Designing an antibody Fv against UPF0250 protein M301_2609

The target is UPF0250 protein M301_2609 from Pseudomonadota: MADIEPHTAPPLIDFPTDFPIKVMGNTESQFPETVILLIQTIVPTFNPENIESRISSSGKYTSLTCTVRVESQVQLDDIYRLISAHPLVKFAL

The starting Fv, with VH and VL each numbered sequentially: VH: EVQLVQSGAEVKKPGESLKISCKGSGYTSSKNQIGWVRQMPGKGLEWMGYIIHLIDYIRYSEKFKVQVTISADKSISTAYLQWSSLKASDTAMYYCARKDSKKNPAAGYKVWGQGTLVTVSS VL: DIVMTQTPLSLSVTPGQPASISCRSSQSLLYSNGNILLHWYLQKPGQSPQLLIYENSKRASGVPDRFSGSGSGTDFTLKISRVEAEDVGVYYCMQMMSQVETFGQGTKVEIK

Here is the predicted structure of the unmutated complex.
Amino acid sequence: MADIEPHTAPPLIDFPTDFPIKVMGNTESQFPETVILLIQTIVPTFNPENIESRISSSGKYTSLTCTVRVESQVQLDDIYRLISAHPLVKFAL
Amino acid sequence: EVQLVQSGAEVKKPGESLKISCKGSGYTSSKNQIGWVRQMPGKGLEWMGYIIHLIDYIRYSEKFKVQVTISADKSISTAYLQWSSLKASDTAMYYCARKDSKKNPAAGYKVWGQGTLVTVSS
Amino acid sequence: DIVMTQTPLSLSVTPGQPASISCRSSQSLLYSNGNILLHWYLQKPGQSPQLLIYENSKRASGVPDRFSGSGSGTDFTLKISRVEAEDVGVYYCMQMMSQVETFGQGTKVEIK
């Protein structure tokens, strides 16, 4: 019986780390600044210059990739919880 | 340039309700984080909590979260601190203060209101 | 909660002499990106608090260069190289490492 463990446990994120959080919403002027503020609520040192923005081909949706310095899984989970609850956010990955 | 203007001093009796205000000038400050700080007579500063009214986020000190309600009206850039039933031990100076979430919210409370003296006595 | 402990609680200084105030935190205030989330406030008699030093070592706008902050992790110092009459008041350290923010007890600085 060979013990094969390629999927036995999820890989752990080694904290602290720079983590890419992708946030999607309808294209509008308040969306980027709202996402920045949501992240800064949990990570007050978050630098908005660490955001890469893309707009869907139709122009209807905006995706923000926010690279955030995070120190724990609890902190990362709190960021996702706060972001995902906001009405302007369609989803976060 | 940017100011926080608080409502005037209050003299109240125990059991009465009270809502004090903190209005920001420079209307683009809707993103600001407004903190509330208590200073009892002759004592130090105590952080009570803050609100980020653009995102409806409120955080309380555990000590104060049952005693007060923090709220805001973002349409007029005003934050509020409210008691449903005042006690004599609520006699204190109450300050509001603002972080600058636009540039660096980690830089602390840059702008302070003038304070609202609340006196609660029979 | 992160406990902030200041020493001394009171300090009497001859004008022109240096002053030093210590602040110790119960947990590290160093964020992994190098930011130190420790601030100093001054409350002059009869006035609102004012930001003096932010992020441990950065002077707020208009603050004279005789004020300096230093320290690491859990142990911080505010220095006034030459105390002036307008420097009297109560000095507070404060942490923003946690979302539950806390002040030290304050250090009253007087001129003798």

All structures and binding outcomes here come from computation rather than measurement.

Q: What happens when the starting design, our first template, receives VH K102L, VH A106T and VL S98T?

A: Of these CDR3 residues, only VH Ala106 has a steady partner, target Pro44. The combination is predicted to be tolerated, with no clear gain, so the template stays. VH Leu102 meets target Ile36 and Leu37, and VH Thr106 adds target Thr45, but the extra contacts bring no evident benefit.

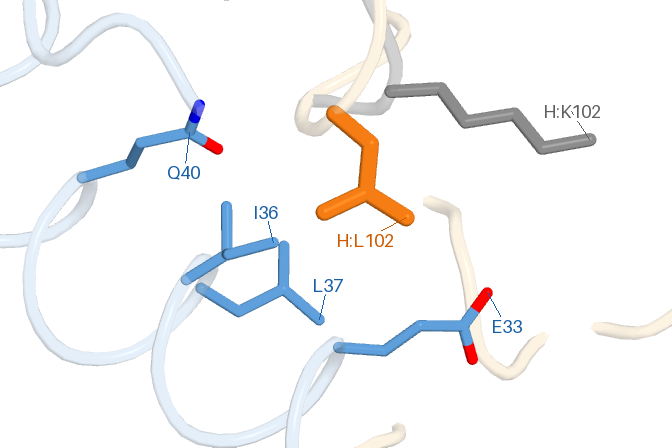
VH K102L near target Ile36 and Leu37, with the old side chain gray, the new one orange and target residues blue. Dashes in these pictures mark polar contacts in a single prediction; only those that persist from model to model count as bonds in the text.

Q: How do VL N33H and N35D fare in CDR-L1?

A: Both asparagines touch target Thr45, VL Asn33 through a hydrogen bond. Predicted affinity decreases sharply, and the complex cannot be modelled reliably. A bulkier ring and a new charge may disturb the fit around this target loop.

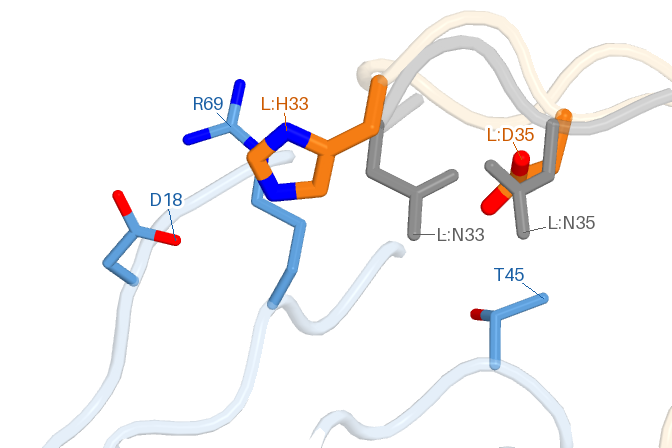
VL N33H and N35D beside target Asp18, Thr45 and Arg69.

Q: What about VH I55R, Y57R and S101D?

A: In CDR-H2, Ile55 rests against target Leu37, Leu38 and His86, and Tyr57 against target Thr41 and Leu82. VH Ser101 grazes target Leu37 and Gln40. This candidate is a much poorer predicted binder, with no dependable placement. Two arginines probably suit this largely hydrophobic helical surface badly.

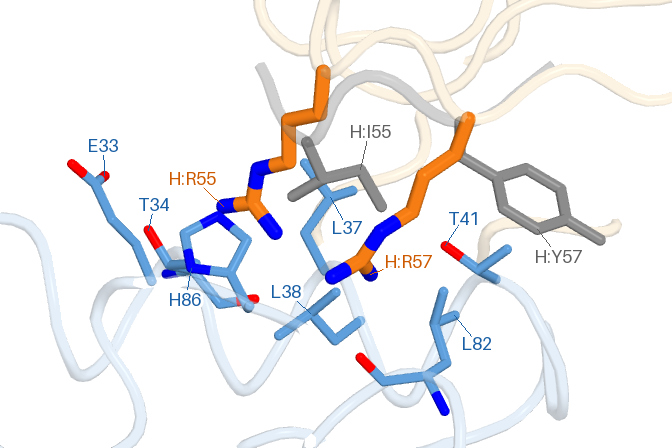
VH I55R and Y57R, overlaid on the template's pose, near target Leu37, Leu38, Thr41 and Leu82.

Q: What follows from VH Y57L, VH A107K and VL N35K?

A: VH Tyr57 covers target Thr41 and Leu82, VL Asn35 meets target Thr45, and VH Ala107 has no regular partner. The set is computed to be strongly unfavorable. Its binding geometry is uncertain, and either the lost ring or the added positive charges could be responsible.

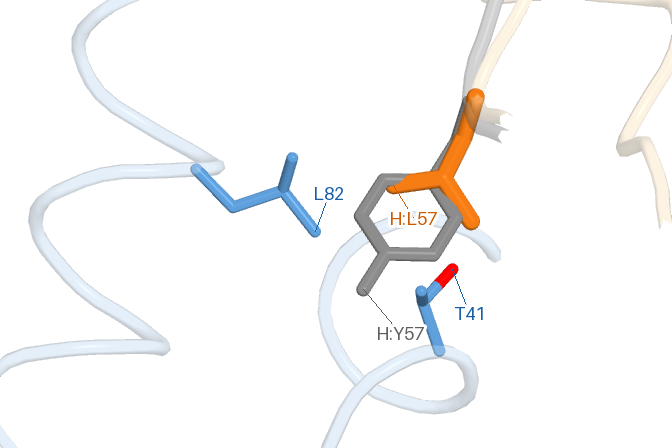
VH Y57L, superimposed on the template's pose, with target Thr41 and Leu82.

Q: How does the template respond to VH Y50Q and P105L?

A: VH Tyr50 brushes target Thr41, while Pro105 in CDR-H3 lies against target Gln40 and Pro44. Predicted affinity is about unchanged, and neither replacement is kept. VH Leu105 retains both partners and forms a backbone hydrogen bond with target Pro44. VH Lys31 loses its salt bridge to target Glu33, however, perhaps cancelling the gains along CDR-H3.

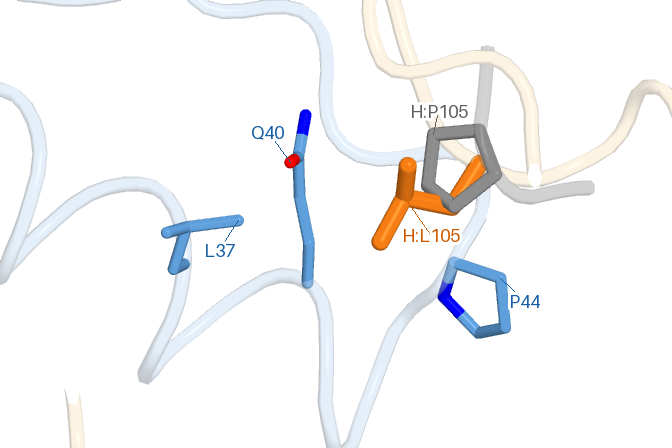
VH P105L next to target Gln40 and Pro44.

Q: What do VH S101G and VL L37E do together?

A: VH Ser101 lightly touches target Leu37 and Gln40, and VL Leu37 in CDR-L1 leans on target Thr45. The pair is predicted to be severely damaging and yields no trustworthy complex. Burying a carboxylate may be costly, and glycine may loosen CDR-H3.

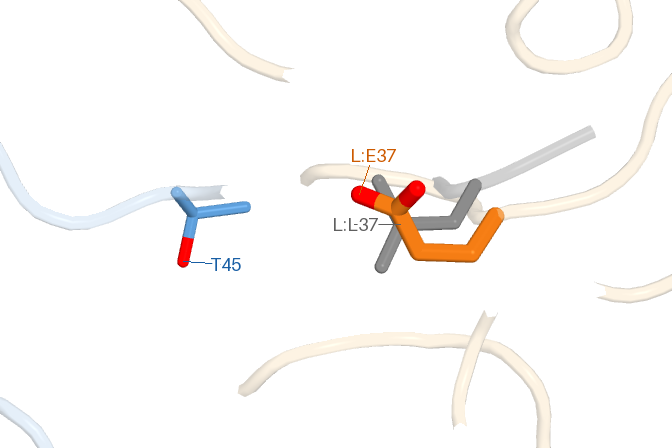
VL L37E beside target Thr45.

Q: What if VH A106T is paired with VL Q99E?

A: VH Ala106 contacts target Pro44, and Gln99 in CDR-L3 skims target Thr41 and Ile42. Predicted affinity is far lower, and the new contacts are unresolved. Since VH A106T is tolerated in the first candidate, suspicion falls on the glutamate, which would bring a charge near uncharged target residues.

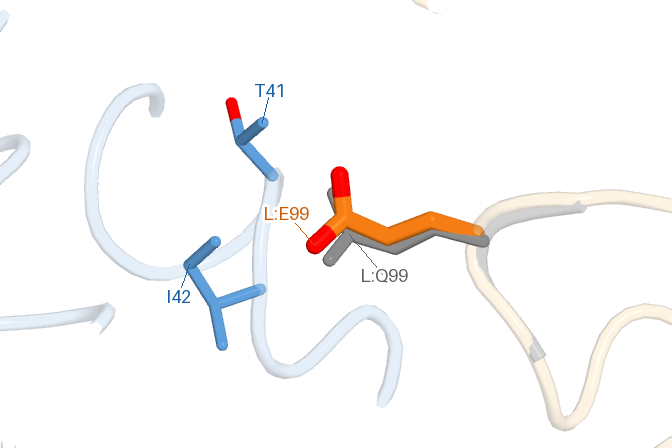
VL Q99E, placed on the template's pose, near target Thr41 and Ile42.

Q: What is the effect of VH P105F with VL Y31R?

A: VH Pro105 meets target Gln40 and Pro44. Tyr31 in CDR-L1 nestles among target Val43, Arg69 and Glu71, hydrogen bonding to the target's Arg69 backbone and Gln75. Predicted affinity decreases steeply, leaving no credible arrangement. Arginine probably cannot reproduce the tyrosine's fit and may repel target Arg69, though the phenylalanine could also contribute.

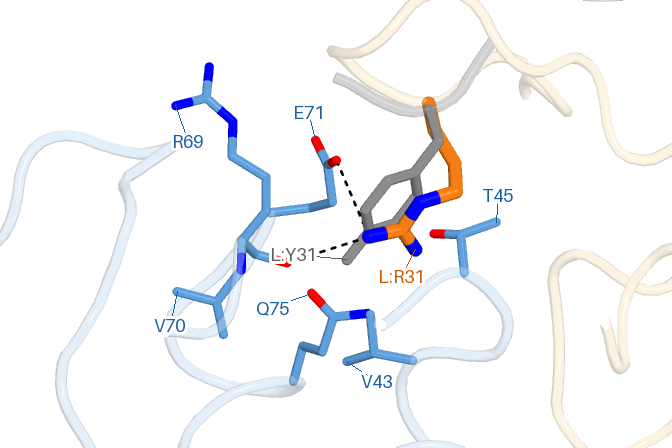
VL Y31R among target Val43, Arg69, Glu71 and Gln75.

Q: How do VH I55S and VL N35H compare with the template?

A: VH Ile55 sits against target Leu37, Leu38 and His86, and VL Asn35 against target Thr45. The candidate is a far poorer predicted binder whose position is uncertain. A small polar serine likely gives up hydrophobic contact, although its effect cannot be separated from the histidine's.

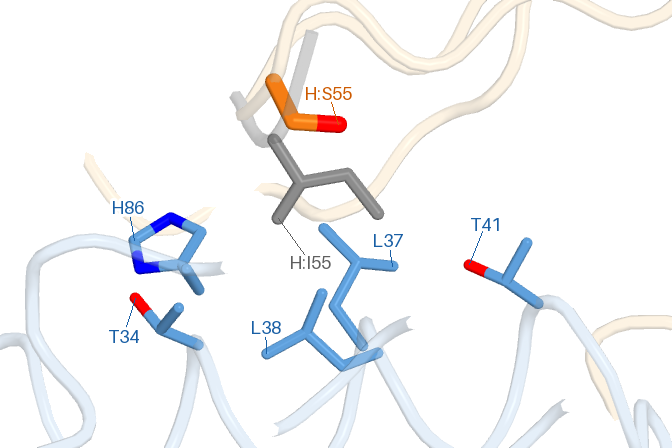
VH I55S, overlaid on the template's pose, with target Leu37, Leu38 and His86.

Q: What comes of VH H53Q and Y57I in CDR-H2?

A: VH His53 makes no lasting contact, while VH Tyr57 covers target Thr41 and Leu82. The pair is predicted to be tolerated, and the template stays. VH Ile57 only grazes target Leu38, Thr41 and Leu82, while VH Ile55 gains target Thr34. The aromatic ring therefore seems dispensable.

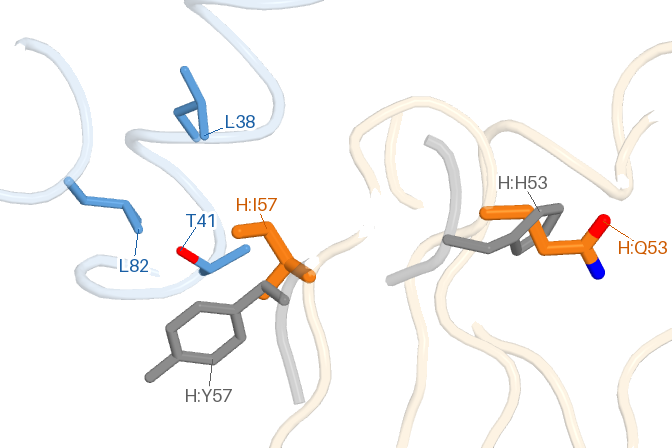
VH Y57I and H53Q with target Leu38, Thr41 and Leu82.

Q: What about VL S32G and Q99L?

A: VL Ser32 touches target Pro16 and hydrogen bonds to target Arg69 and Glu71, while VL Gln99 brushes target Thr41 and Ile42. Predicted affinity is lower. VL Gly32 keeps only a backbone bond to target Glu71, and VL Asn33 loses its bond to target Thr45. VL Leu99 reaches target Pro44, but apparently cannot make up for the thinner polar network.

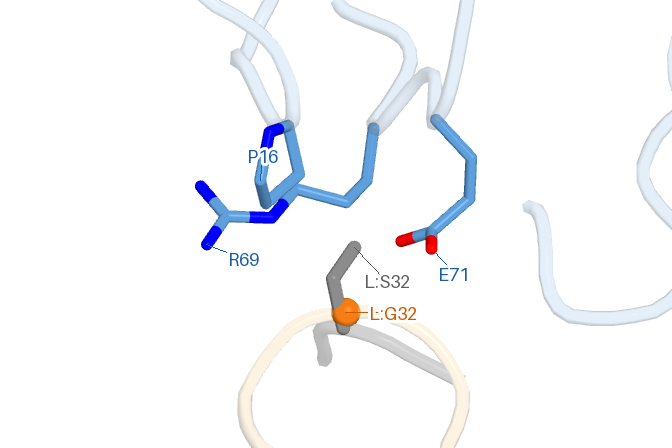
VL S32G near target Pro16, Arg69 and Glu71.

Q: What happens with VH K99R, VL L29V and VL N33D?

A: Among these, only VL Asn33 steadily engages the target, through its hydrogen bond to Thr45. Predicted affinity increases, and all three replacements enter the template. VL Asp33 keeps that bond and also contacts target Arg69. A negative charge near arginine is a plausible benefit, though the other replacements, still without contacts, may help shape the loops.

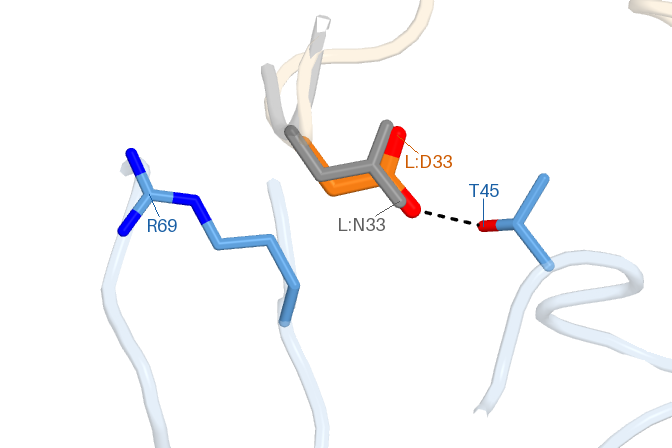
VL N33D with target Thr45 and Arg69.

Q: How does this template respond to VH K102L and VL M97R?

A: VH Lys102 just reaches target Pro48, and Met97 in CDR-L3 skims target Glu71. The pair is predicted to be advantageous and is carried forward. VH Leu102 settles against the target helix at Glu33, Ile36 and Leu37, while VL Arg97 forms a salt bridge with target Glu71. Both look chemically well matched, but the first candidate carries VH K102L without a gain, so the arginine or the changed template may matter.

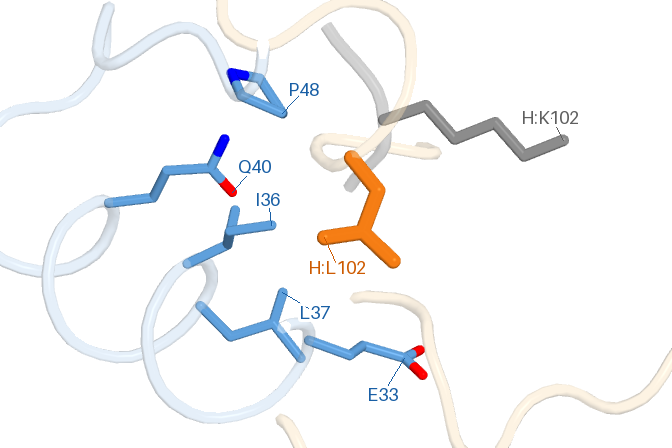
VH K102L with target Glu33, Ile36, Leu37 and Pro48.

Q: What follows from VH P105T and VL D33W?

A: VH Pro105 now rests on target Thr45 and Phe46, while VL Asp33 bonds to target Thr45 and touches target Arg69. The combination is computed to be highly unfavorable. VL Trp33 still meets the arginine but loses the hydrogen bond, and VH Thr105 only brushes target Gln40 and Pro44. Both chains seem to lose their hold around target Thr45.

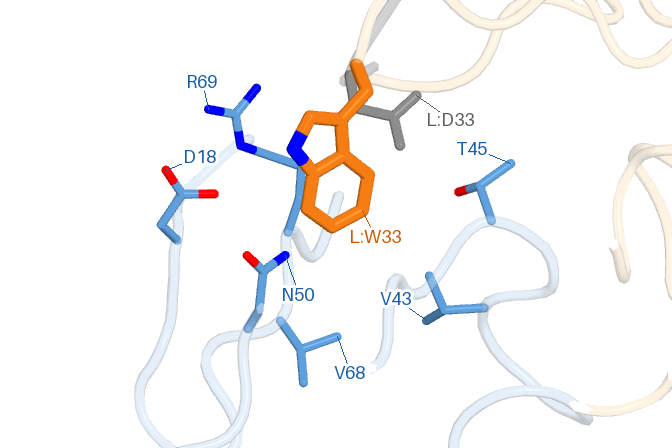
VL D33W near target Val43, Thr45 and Arg69.

Q: What do VH S101T and VL E101Y bring?

A: VH Ser101 now hydrogen bonds to target Gln40 through both backbone and side chain, whereas VL Glu101 has no consistent partner. This candidate is a better predicted binder and becomes the template. VH Thr101 keeps both bonds and VL Tyr101 gains no steady contact, so the contacts do not explain the improvement.

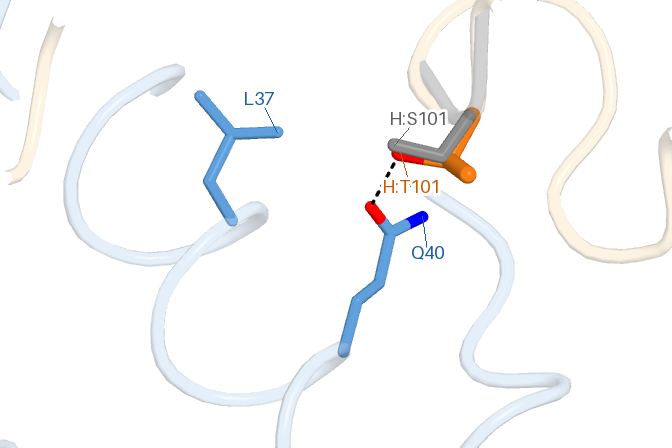
VH S101T beside target Leu37 and Gln40.

Q: How do VL Y31W and D33G fare?

A: VL Tyr31 spans target Val43 to Thr45 and bonds to the target's Arg69 backbone and Gln75, while VL Asp33 engages target Thr45 and Arg69. Predicted affinity is much lower. VL Trp31 covers similar ground and bonds to target Thr45, but both tyrosine bonds disappear, and VL Gly33 scarcely reaches target Arg69. Aromatic bulk apparently cannot offset the combined losses.

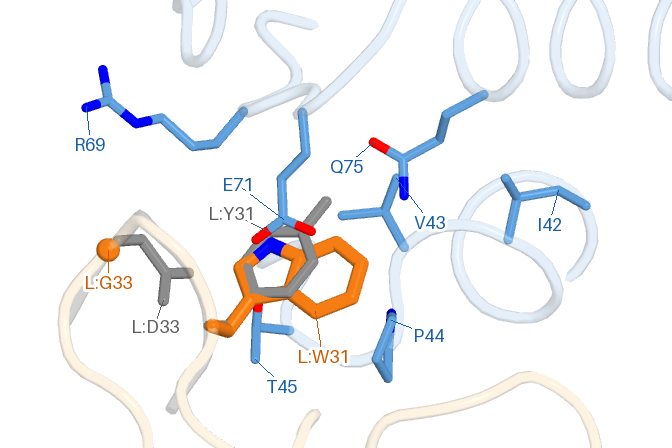
VL Y31W and D33G with target Thr45, Arg69, Glu71 and Gln75.

Q: What if VH T101S accompanies VL Y31K?

A: VH Thr101 bonds to target Gln40, and VL Tyr31 to the target's Arg69 backbone and Gln75. The pair is predicted to be very damaging, and no reliable complex emerges. Serine serves in earlier templates, so the likelier cause is a flexible, positive lysine in place of the tyrosine ring.

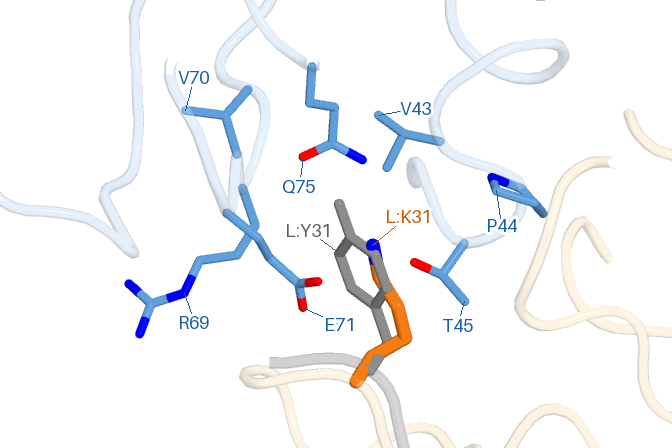
VL Y31K among target Val43, Thr45, Arg69 and Gln75.

Q: What is the effect of VH L54N, VH L102F and VL D33Q?

A: VH Leu54 touches target Gln30, Glu33 and Leu37, VH Leu102 meets target Glu33, Ile36 and Leu37, and VL Asp33 engages target Thr45 and Arg69. Predicted affinity decreases greatly, and the Fv cannot be placed with confidence. Lost hydrophobic contact, crowding by phenylalanine and removal of a negative charge are all possible causes.

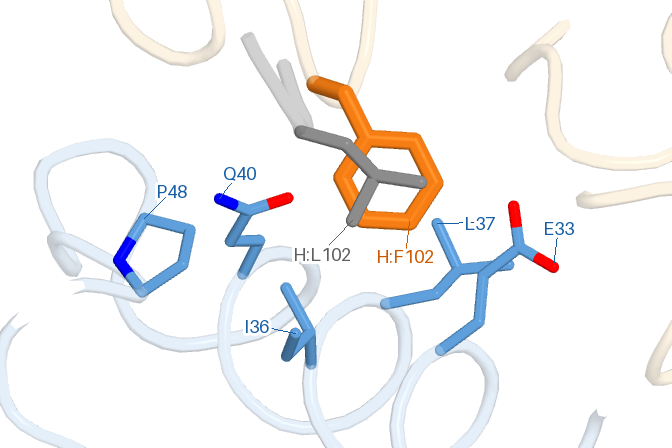
VH L102F near target Glu33, Ile36 and Leu37.

The best design carries VH K99R, S101T and K102L with VL L29V, N33D, M97R and E101Y, and is a far better predicted binder than the start. Its sequence is: VH: EVQLVQSGAEVKKPGESLKISCKGSGYTSSKNQIGWVRQMPGKGLEWMGYIIHLIDYIRYSEKFKVQVTISADKSISTAYLQWSSLKASDTAMYYCARRDTLKNPAAGYKVWGQGTLVTVSS VL: DIVMTQTPLSLSVTPGQPASISCRSSQSVLYSDGNILLHWYLQKPGQSPQLLIYENSKRASGVPDRFSGSGSGTDFTLKISRVEAEDVGVYYCMQMRSQVYTFGQGTKVEIK

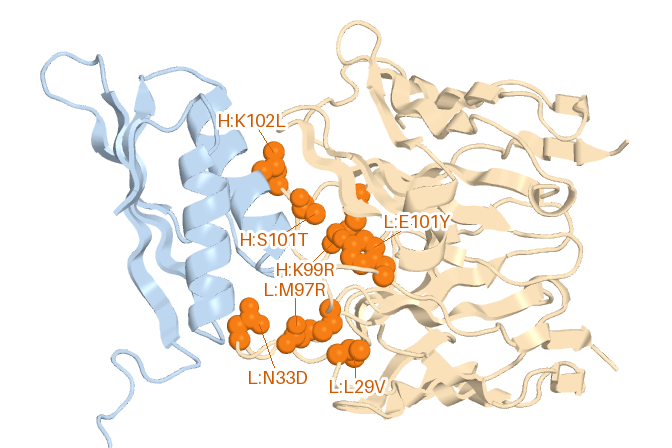
The final complex, with the target pale blue, the binder pale orange and side chains that differ from the start as orange spheres.

The predictions favor a binder that holds two different surfaces. On the target helix around Leu37, they favor aliphatic side chains: VH Leu54, Ile55 and Leu102, supported by VH Ile52. VH position 57 appears to accept tyrosine or isoleucine. Around this hydrophobic patch, VH Lys31 pairs with target Glu33 and a small hydroxyl side chain at VH 101 bonds to target Gln40.

Around target Thr45, Arg69 and Glu71, they favor a precise polar fit: tyrosine at VL 31, serine at VL 32, aspartate at VL 33 and arginine at VL 97, with VL Asn35 and Leu37 left in place. They disfavor candidates that make VH 54 or 55 polar or charged, replace VL Tyr31, strip the side chain from VL 32 or 33, enlarge VL 33, or add charge at VL 35, 37 or 99. Because every candidate combines replacements, each single-position preference remains an inference.